Interviewer: The site on this phosphatase domain mixes charges of both signs with greasy side chains, so a binder has to pair the charges and bury the grease at once. The target is the Phosphotyrosine protein phosphatase I domain-containing protein from Caldilineae, and its sequence is: MPTILLICTANQCRSPLAEGLLQRELSARGLDDWCVASAGAWAEDGRAADRRSQAVAAEWGVDLSGHRARRVDEMLLAQADVVLCMERGHEEALRLEFPALATRLHLFSELGGLRYDIADPVRGNMDDFRALRRDLQRLIEVGMARLVAWGEGPHPPAPLFRG
The starting binder, an 86-residue minibinder, is: DIERQISEKIREMFEEKGAKTREEKREFLKNNLKSVIDDVLKAMEKKNGGLSKDERHRVLKVLMDVFKLFMGFSKELIKLKDEYLQ
How does it meet that surface?

Designer: Mostly with helices 1 and 3. The binder's E3 pairs with the target's R88, its K61 with E87, and its R22, on helix 2, with E97. Its I10 and F14 lie against the target's L96. Neither the structures nor the verdicts here are measured: both are computed, by judging the interfaces of predicted complexes.

Interviewer: The first step is H57K, on helix 3. What does it do?

Designer: It is predicted to be tolerated, with no real change, so the incumbent stays as it is. Neither H57 nor K57 has a steady contact with the target, which probably explains why the replacement matters so little.

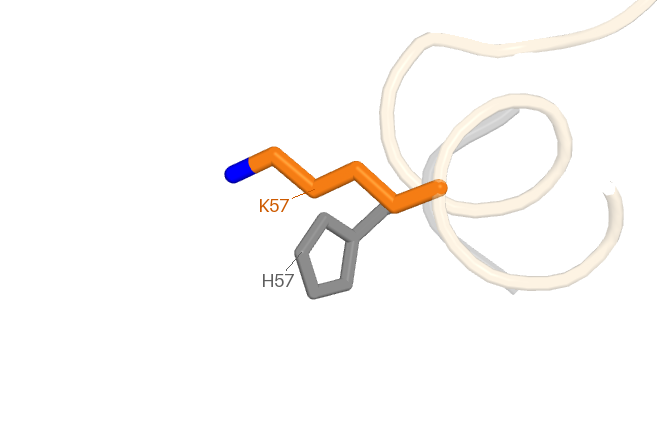
Close-up of H57K, with the old side chain gray and the new one orange; target residues are blue in these views, but none is near enough to be drawn here. Dashes in these pictures mark polar contacts in a single prediction; the text counts only contacts that most of the models share.

Interviewer: Next comes S7N, on helix 1, tried alone.

Designer: Strongly damaging, by prediction, and the incumbent keeps S7. That serine hydrogen-bonds to the target's E92 and rests against it. Asparagine is also polar but bulkier, so it may fit poorly there. The model finds no trustworthy placement for the variant, so its new contacts can't be read.

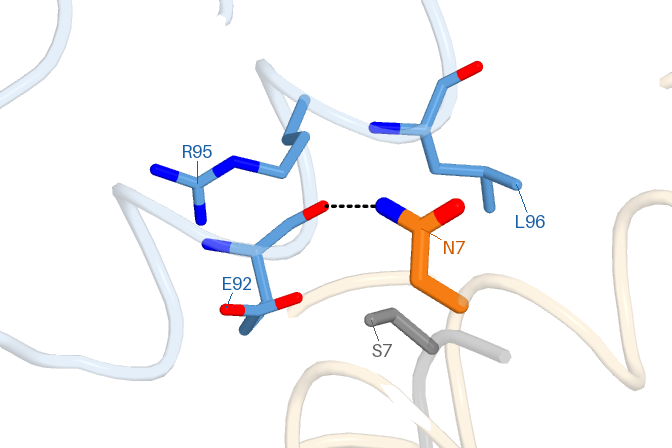
Close-up of S7N, with target residues E92, R95 and L96.

Interviewer: Then three replacements together: R4K on helix 1, and M64F and D65F on helix 3.

Designer: The set is predicted to be advantageous, and all three are carried forward. K4 keeps the contact with the target's E92. M64 touches nothing steadily, whereas F64 lies against W42 and makes a backbone hydrogen bond to it. D65 sits near E87, acid beside acid; F65 instead covers T9, W42, G89 and H90. Trading that repulsion for aromatic contact plausibly helps, but the step can't divide the credit.

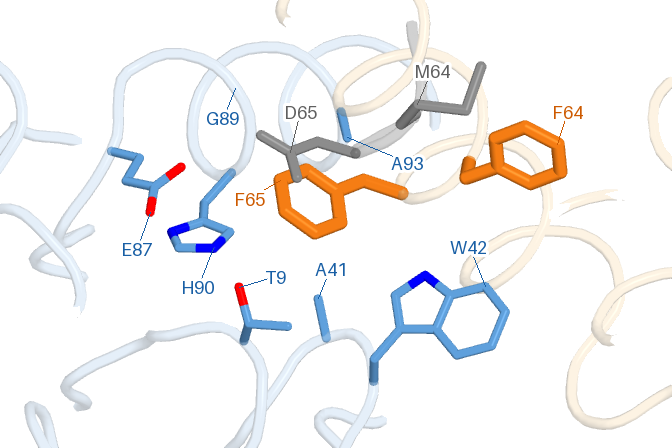
Close-up of M64F and D65F, with target residues T9, A41, W42, E87, G89, H90 and A93.

Interviewer: The next set is F14V on helix 1, R22K on helix 2 and L69M on helix 3.

Designer: Together they are predicted to be strongly damaging, so none is kept. In the incumbent, F14 covers the target's L96, R22 pairs with E74 and E97 while resting on F98, and L69 nestles against A93 and L94. With all three changed, the predicted pose is too uncertain to read. Valine's smaller size may cost some cover over L96, though the blame can't be assigned.

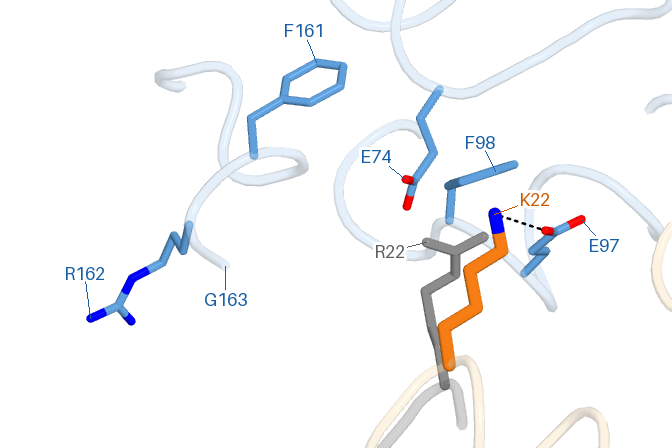
Close-up of R22K, with target residues E74, E97, F98, F161, R162 and G163.

Interviewer: And K61H, V66I and L69H, all on helix 3?

Designer: A large loss is predicted: the trio is strongly damaging and is dropped. H61 gives up K61's salt bridge with the target's E87. I66 keeps V66's contacts with A93 and L96. H69 still meets A93 and gains a hydrogen bond to E97, but no longer covers L94. The whole binder also shifts, and R22 loses its salt bridge with E74. Losing charge pairs is a likely part of the cost, but the replacements aren't separated.

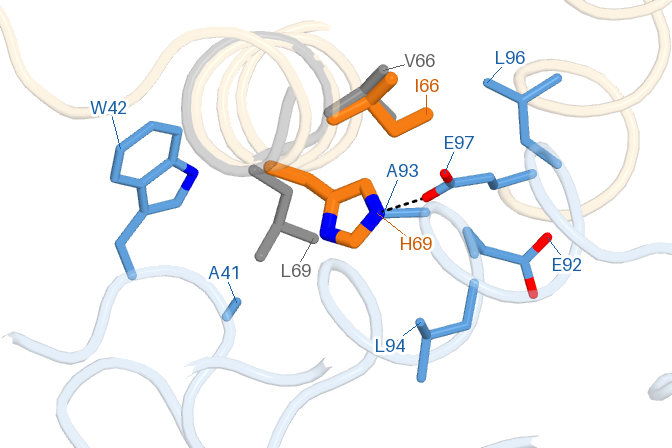
Close-up of V66I and L69H, the old binder laid onto the new pose, with target residues A41, W42, E92, A93, L94, L96 and E97.

Interviewer: What about T21Q, alone in a loop?

Designer: It is predicted to be damaging, so T21 remains. Neither side chain has a steady contact with the target, and no other contact changes. The contacts leave this result unexplained.

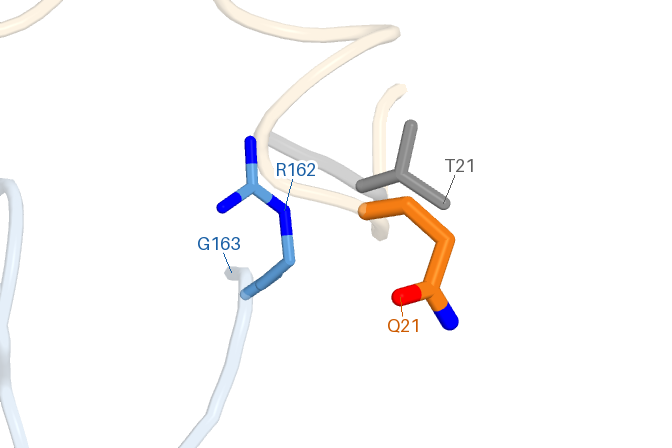
Close-up of T21Q, with target residues R162 and G163.

Interviewer: Now D1K at the start of the chain, with R58P and F70Y on helix 3.

Designer: This combination is predicted to be strongly damaging, and the incumbent is unchanged. D1 only grazes the target's R88, and R58 sits near that same arginine. F70 covers L96 and E97 and makes a backbone hydrogen bond to E97. The variant has no dependable pose. Proline tends to disrupt helices, so R58P is a plausible culprit, but not an isolated one.

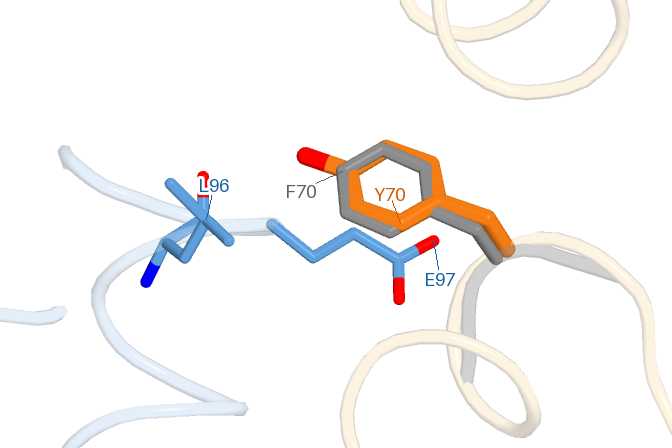
Close-up of F70Y, the variant laid onto the earlier design's pose, with target residues L96 and E97.

Interviewer: L29F, on helix 2, is tried by itself.

Designer: Advantageous, according to the prediction, so F29 joins the incumbent. Neither L29 nor F29 has a steady contact with the target. Elsewhere, F65 gains A93 but gives up W42 and G89, V62 meets G89, and K68 hydrogen-bonds to the backbone of A41. Those shifts don't clearly account for the gain.

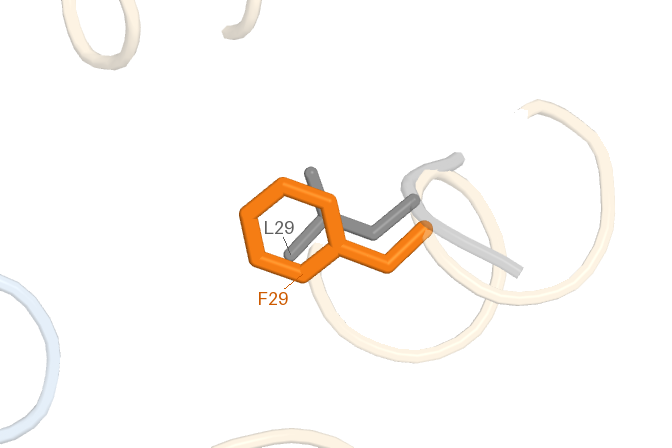
Close-up of L29F, with no target residue near enough to be drawn.

Interviewer: K4R and S7A on helix 1 are then combined with F65L on helix 3.

Designer: The prediction is strongly damaging, and all three are discarded. R4 keeps the salt bridge with the target's E92 but comes close to R95, a like charge. A7 loses serine's hydrogen bond to E92. F65 covers T9, A41, H90 and A93, while L65 keeps only H90. Leucine is smaller and has no aromatic ring, which may explain that lost cover, but the verdict belongs to the set.

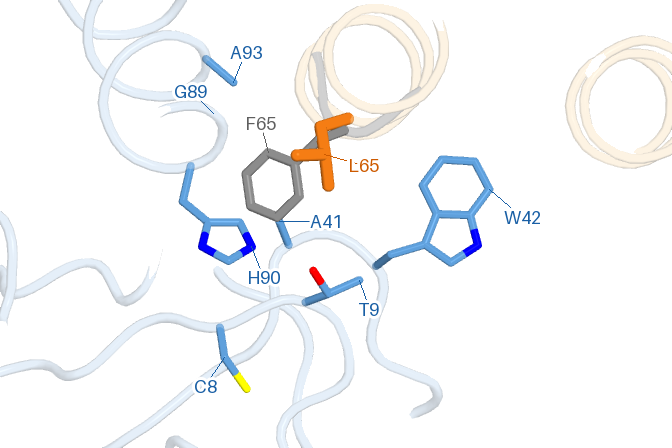
Close-up of F65L, with target residues C8, T9, A41, W42, G89, H90 and A93.

Interviewer: How does R22Y fare, alone on helix 2?

Designer: It is predicted to be strongly damaging, so R22 stays. The arginine pairs with the target's E74 and E97 and rests on F98; Y22 merely grazes E97. Tyrosine is aromatic but uncharged, so it can't replace those salt bridges, and that probably drives the loss.

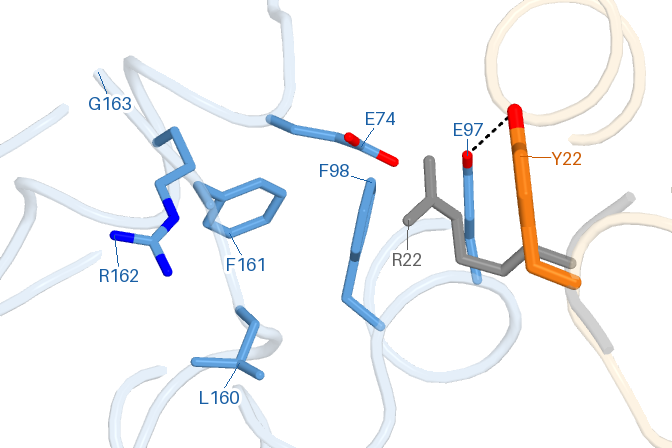
Close-up of R22Y, with target residues E74, E97, F98, L160, F161, R162 and G163.

Interviewer: Position 65 comes up again, this time as F65N alone.

Designer: Strongly damaging is the predicted outcome, and F65 is retained. Its ring covers the target's T9, A41, H90 and A93. Asparagine is small and polar, so it likely can't supply that greasy cover. The model doesn't settle on a reliable pose for it.

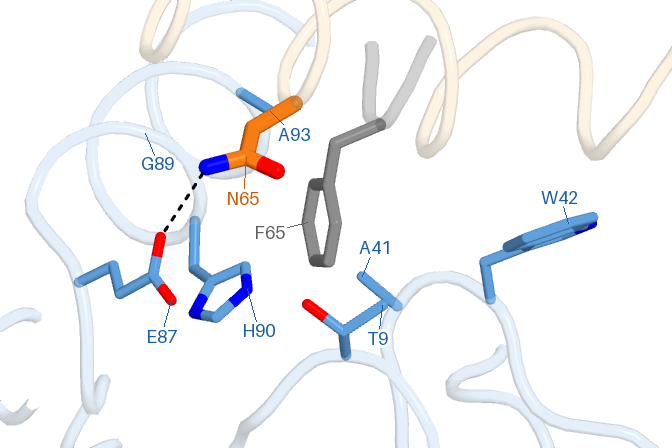
Close-up of F65N, with target residues T9, A41, W42, E87, G89, H90 and A93.

Interviewer: S7A on helix 1, K68G on helix 3 and F73P in the loop after it form the next set.

Designer: As a set they are predicted to be advantageous, and all three enter the incumbent. A7 gives up the hydrogen bond to the target's E92 and only brushes E92 and L96. K68 sits near R71, a like charge, and contacts A41 and W42; G68 drops those but makes a backbone hydrogen bond to R71. F73 has no steady contact, while P73 rests on W42 and R71. Relief of the K68–R71 repulsion may contribute, but no replacement earns the credit alone.

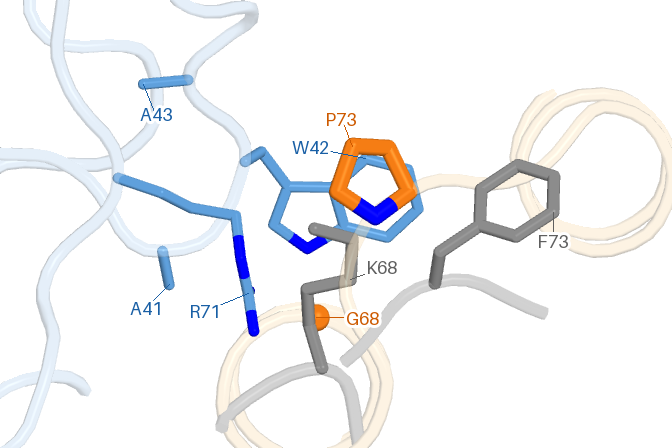
Close-up of K68G and F73P, with target residues A41, W42, A43 and R71.

Interviewer: Next, E8K on helix 1, A19L in a loop and M44L on helix 2.

Designer: They are predicted to be tolerated, with no meaningful change, and the incumbent stands. None of the three positions has a steady contact with the target before or after, which fits the flat result. The one shift is that K4 comes near R115, a like charge.

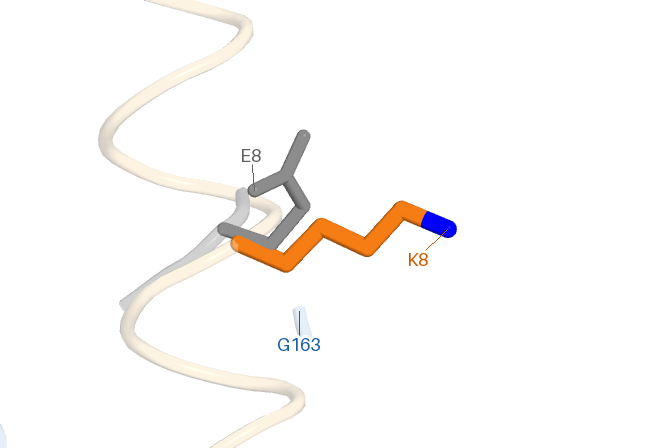
Close-up of E8K, with target residue G163.

Interviewer: F64Y, on helix 3, adds just a hydroxyl group.

Designer: Even so, it is predicted to be damaging, and F64 stays. Y64 keeps both the contact with the target's W42 and the backbone hydrogen bond to it. Nearby, K81 loses W42, and R22 no longer rests on E74. The added polarity may suit this spot poorly, but the contacts give only a partial explanation.

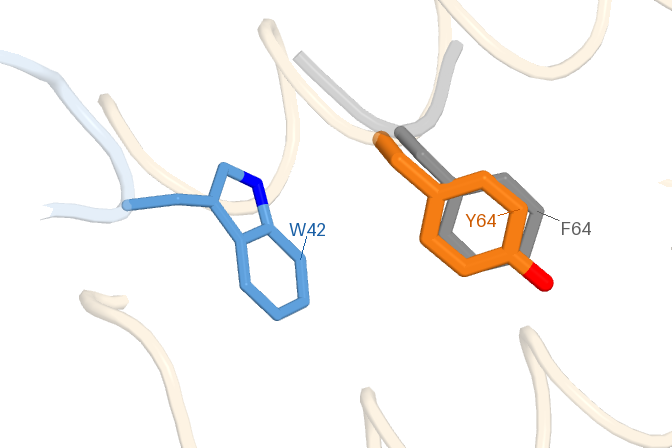
Close-up of F64Y, with target residue W42.

Interviewer: And V62A, further back on the same helix?

Designer: The replacement is predicted to be tolerated, about level with the incumbent, which keeps V62. The valine rests on the target's G89, and alanine loses that steady contact. Such a small patch of cover probably contributes little.

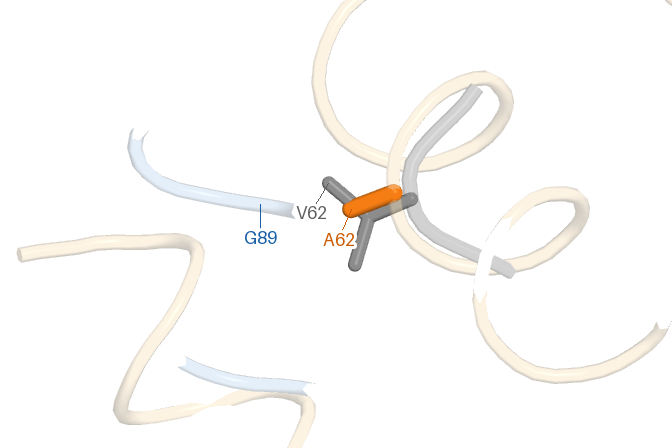
Close-up of V62A, with target residue G89.

Interviewer: R22N on helix 2 now comes with G72T in a loop and I78D on helix 4.

Designer: The trio is predicted to be damaging and isn't adopted. R22's salt bridges with the target's E74 and E97 disappear, leaving N22 with only glancing contacts. T72 loses G72's light touch on R71, and D78 still just grazes W42. Asparagine's lack of charge is a likely factor, though the other two replacements may add to the loss.

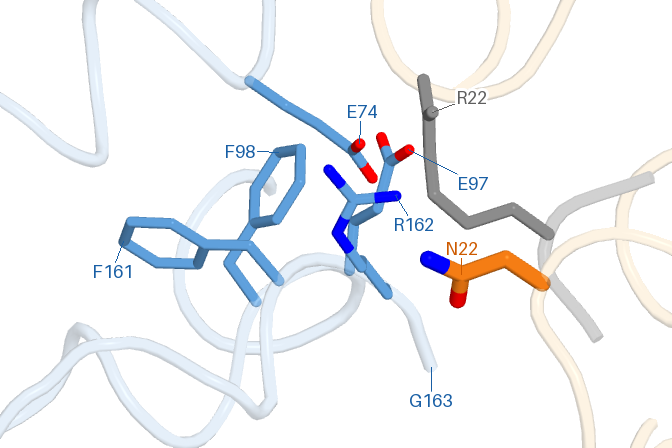
Close-up of R22N, with target residues E74, E97, F98, F161, R162 and G163.

Interviewer: What of E3D on helix 1, F65A on helix 3 and K81R on helix 4?

Designer: Together, they are predicted to be strongly damaging, so the incumbent holds. D3 forms a salt bridge with the target's R88 but loses E3's contacts with G89 and E92. A65 touches only G89, where F65 covers T9, A41, H90 and A93. R81 keeps K81's contact with W42. Alanine is far smaller than phenylalanine, so lost cover is a reasonable suspect, but not a proven one.

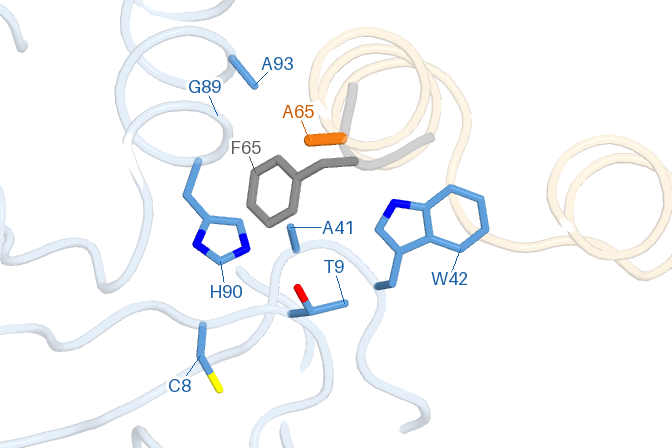
Close-up of F65A, with target residues C8, T9, A41, W42, G89, H90 and A93.

Interviewer: Then A19L, H57K and V62A are put together.

Designer: Tolerated again, by prediction, with no real change, and none is adopted. Positions 19 and 57 have no steady contact with the target, and A62 only skims G89. Replacements at such lightly used positions plausibly have little to disturb.

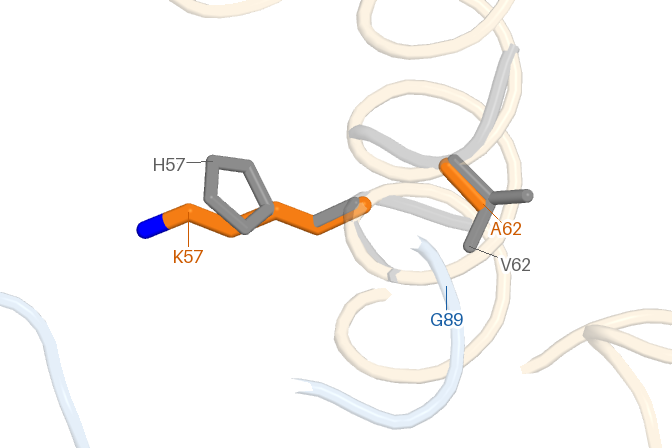
Close-up of H57K and V62A, with target residue G89.

Interviewer: Which design stands at the end?

Designer: The incumbent from the S7A, K68G and F73P step. It also carries R4K, M64F, D65F and L29F, and is predicted to be strongly advantageous over the start. Its sequence is: DIEKQIAEKIREMFEEKGAKTREEKREFFKNNLKSVIDDVLKAMEKKNGGLSKDERHRVLKVLFFVFGLFMGPSKELIKLKDEYLQ

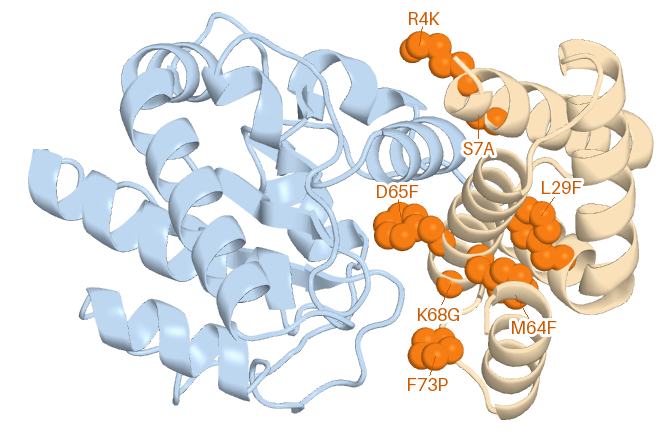
The whole final complex, target pale blue and binder pale orange, with the side chains that differ from the start as orange spheres.

Interviewer: So what does this target want from a binder?

Designer: The predictions favor a large aromatic at binder position 65, over the target's T9, A41, H90 and A93. Asparagine fails there alone, and leucine and alanine fail within sets. Position 64, against W42, favors phenylalanine over tyrosine. Position 22 favors arginine, facing E74 and E97: tyrosine fails alone, while lysine and asparagine fail in company.

The evidence is softer elsewhere. Greasy side chains at 14, 69 and 70 cover L96 and its neighbors, and K61 pairs with E87; changes there fail only within sets. At position 7, asparagine is a poor choice, while alanine appears in both a favored set and a rejected one. G68 and P73 are favored only together with A7.

What to avoid, then, is a small or polar side chain at 65, or an uncharged one at 22. Positions 57 and 62 look free to vary. Distance from the target is no guarantee of safety, though: T21Q is predicted to hurt and L29F to help, both without touching it.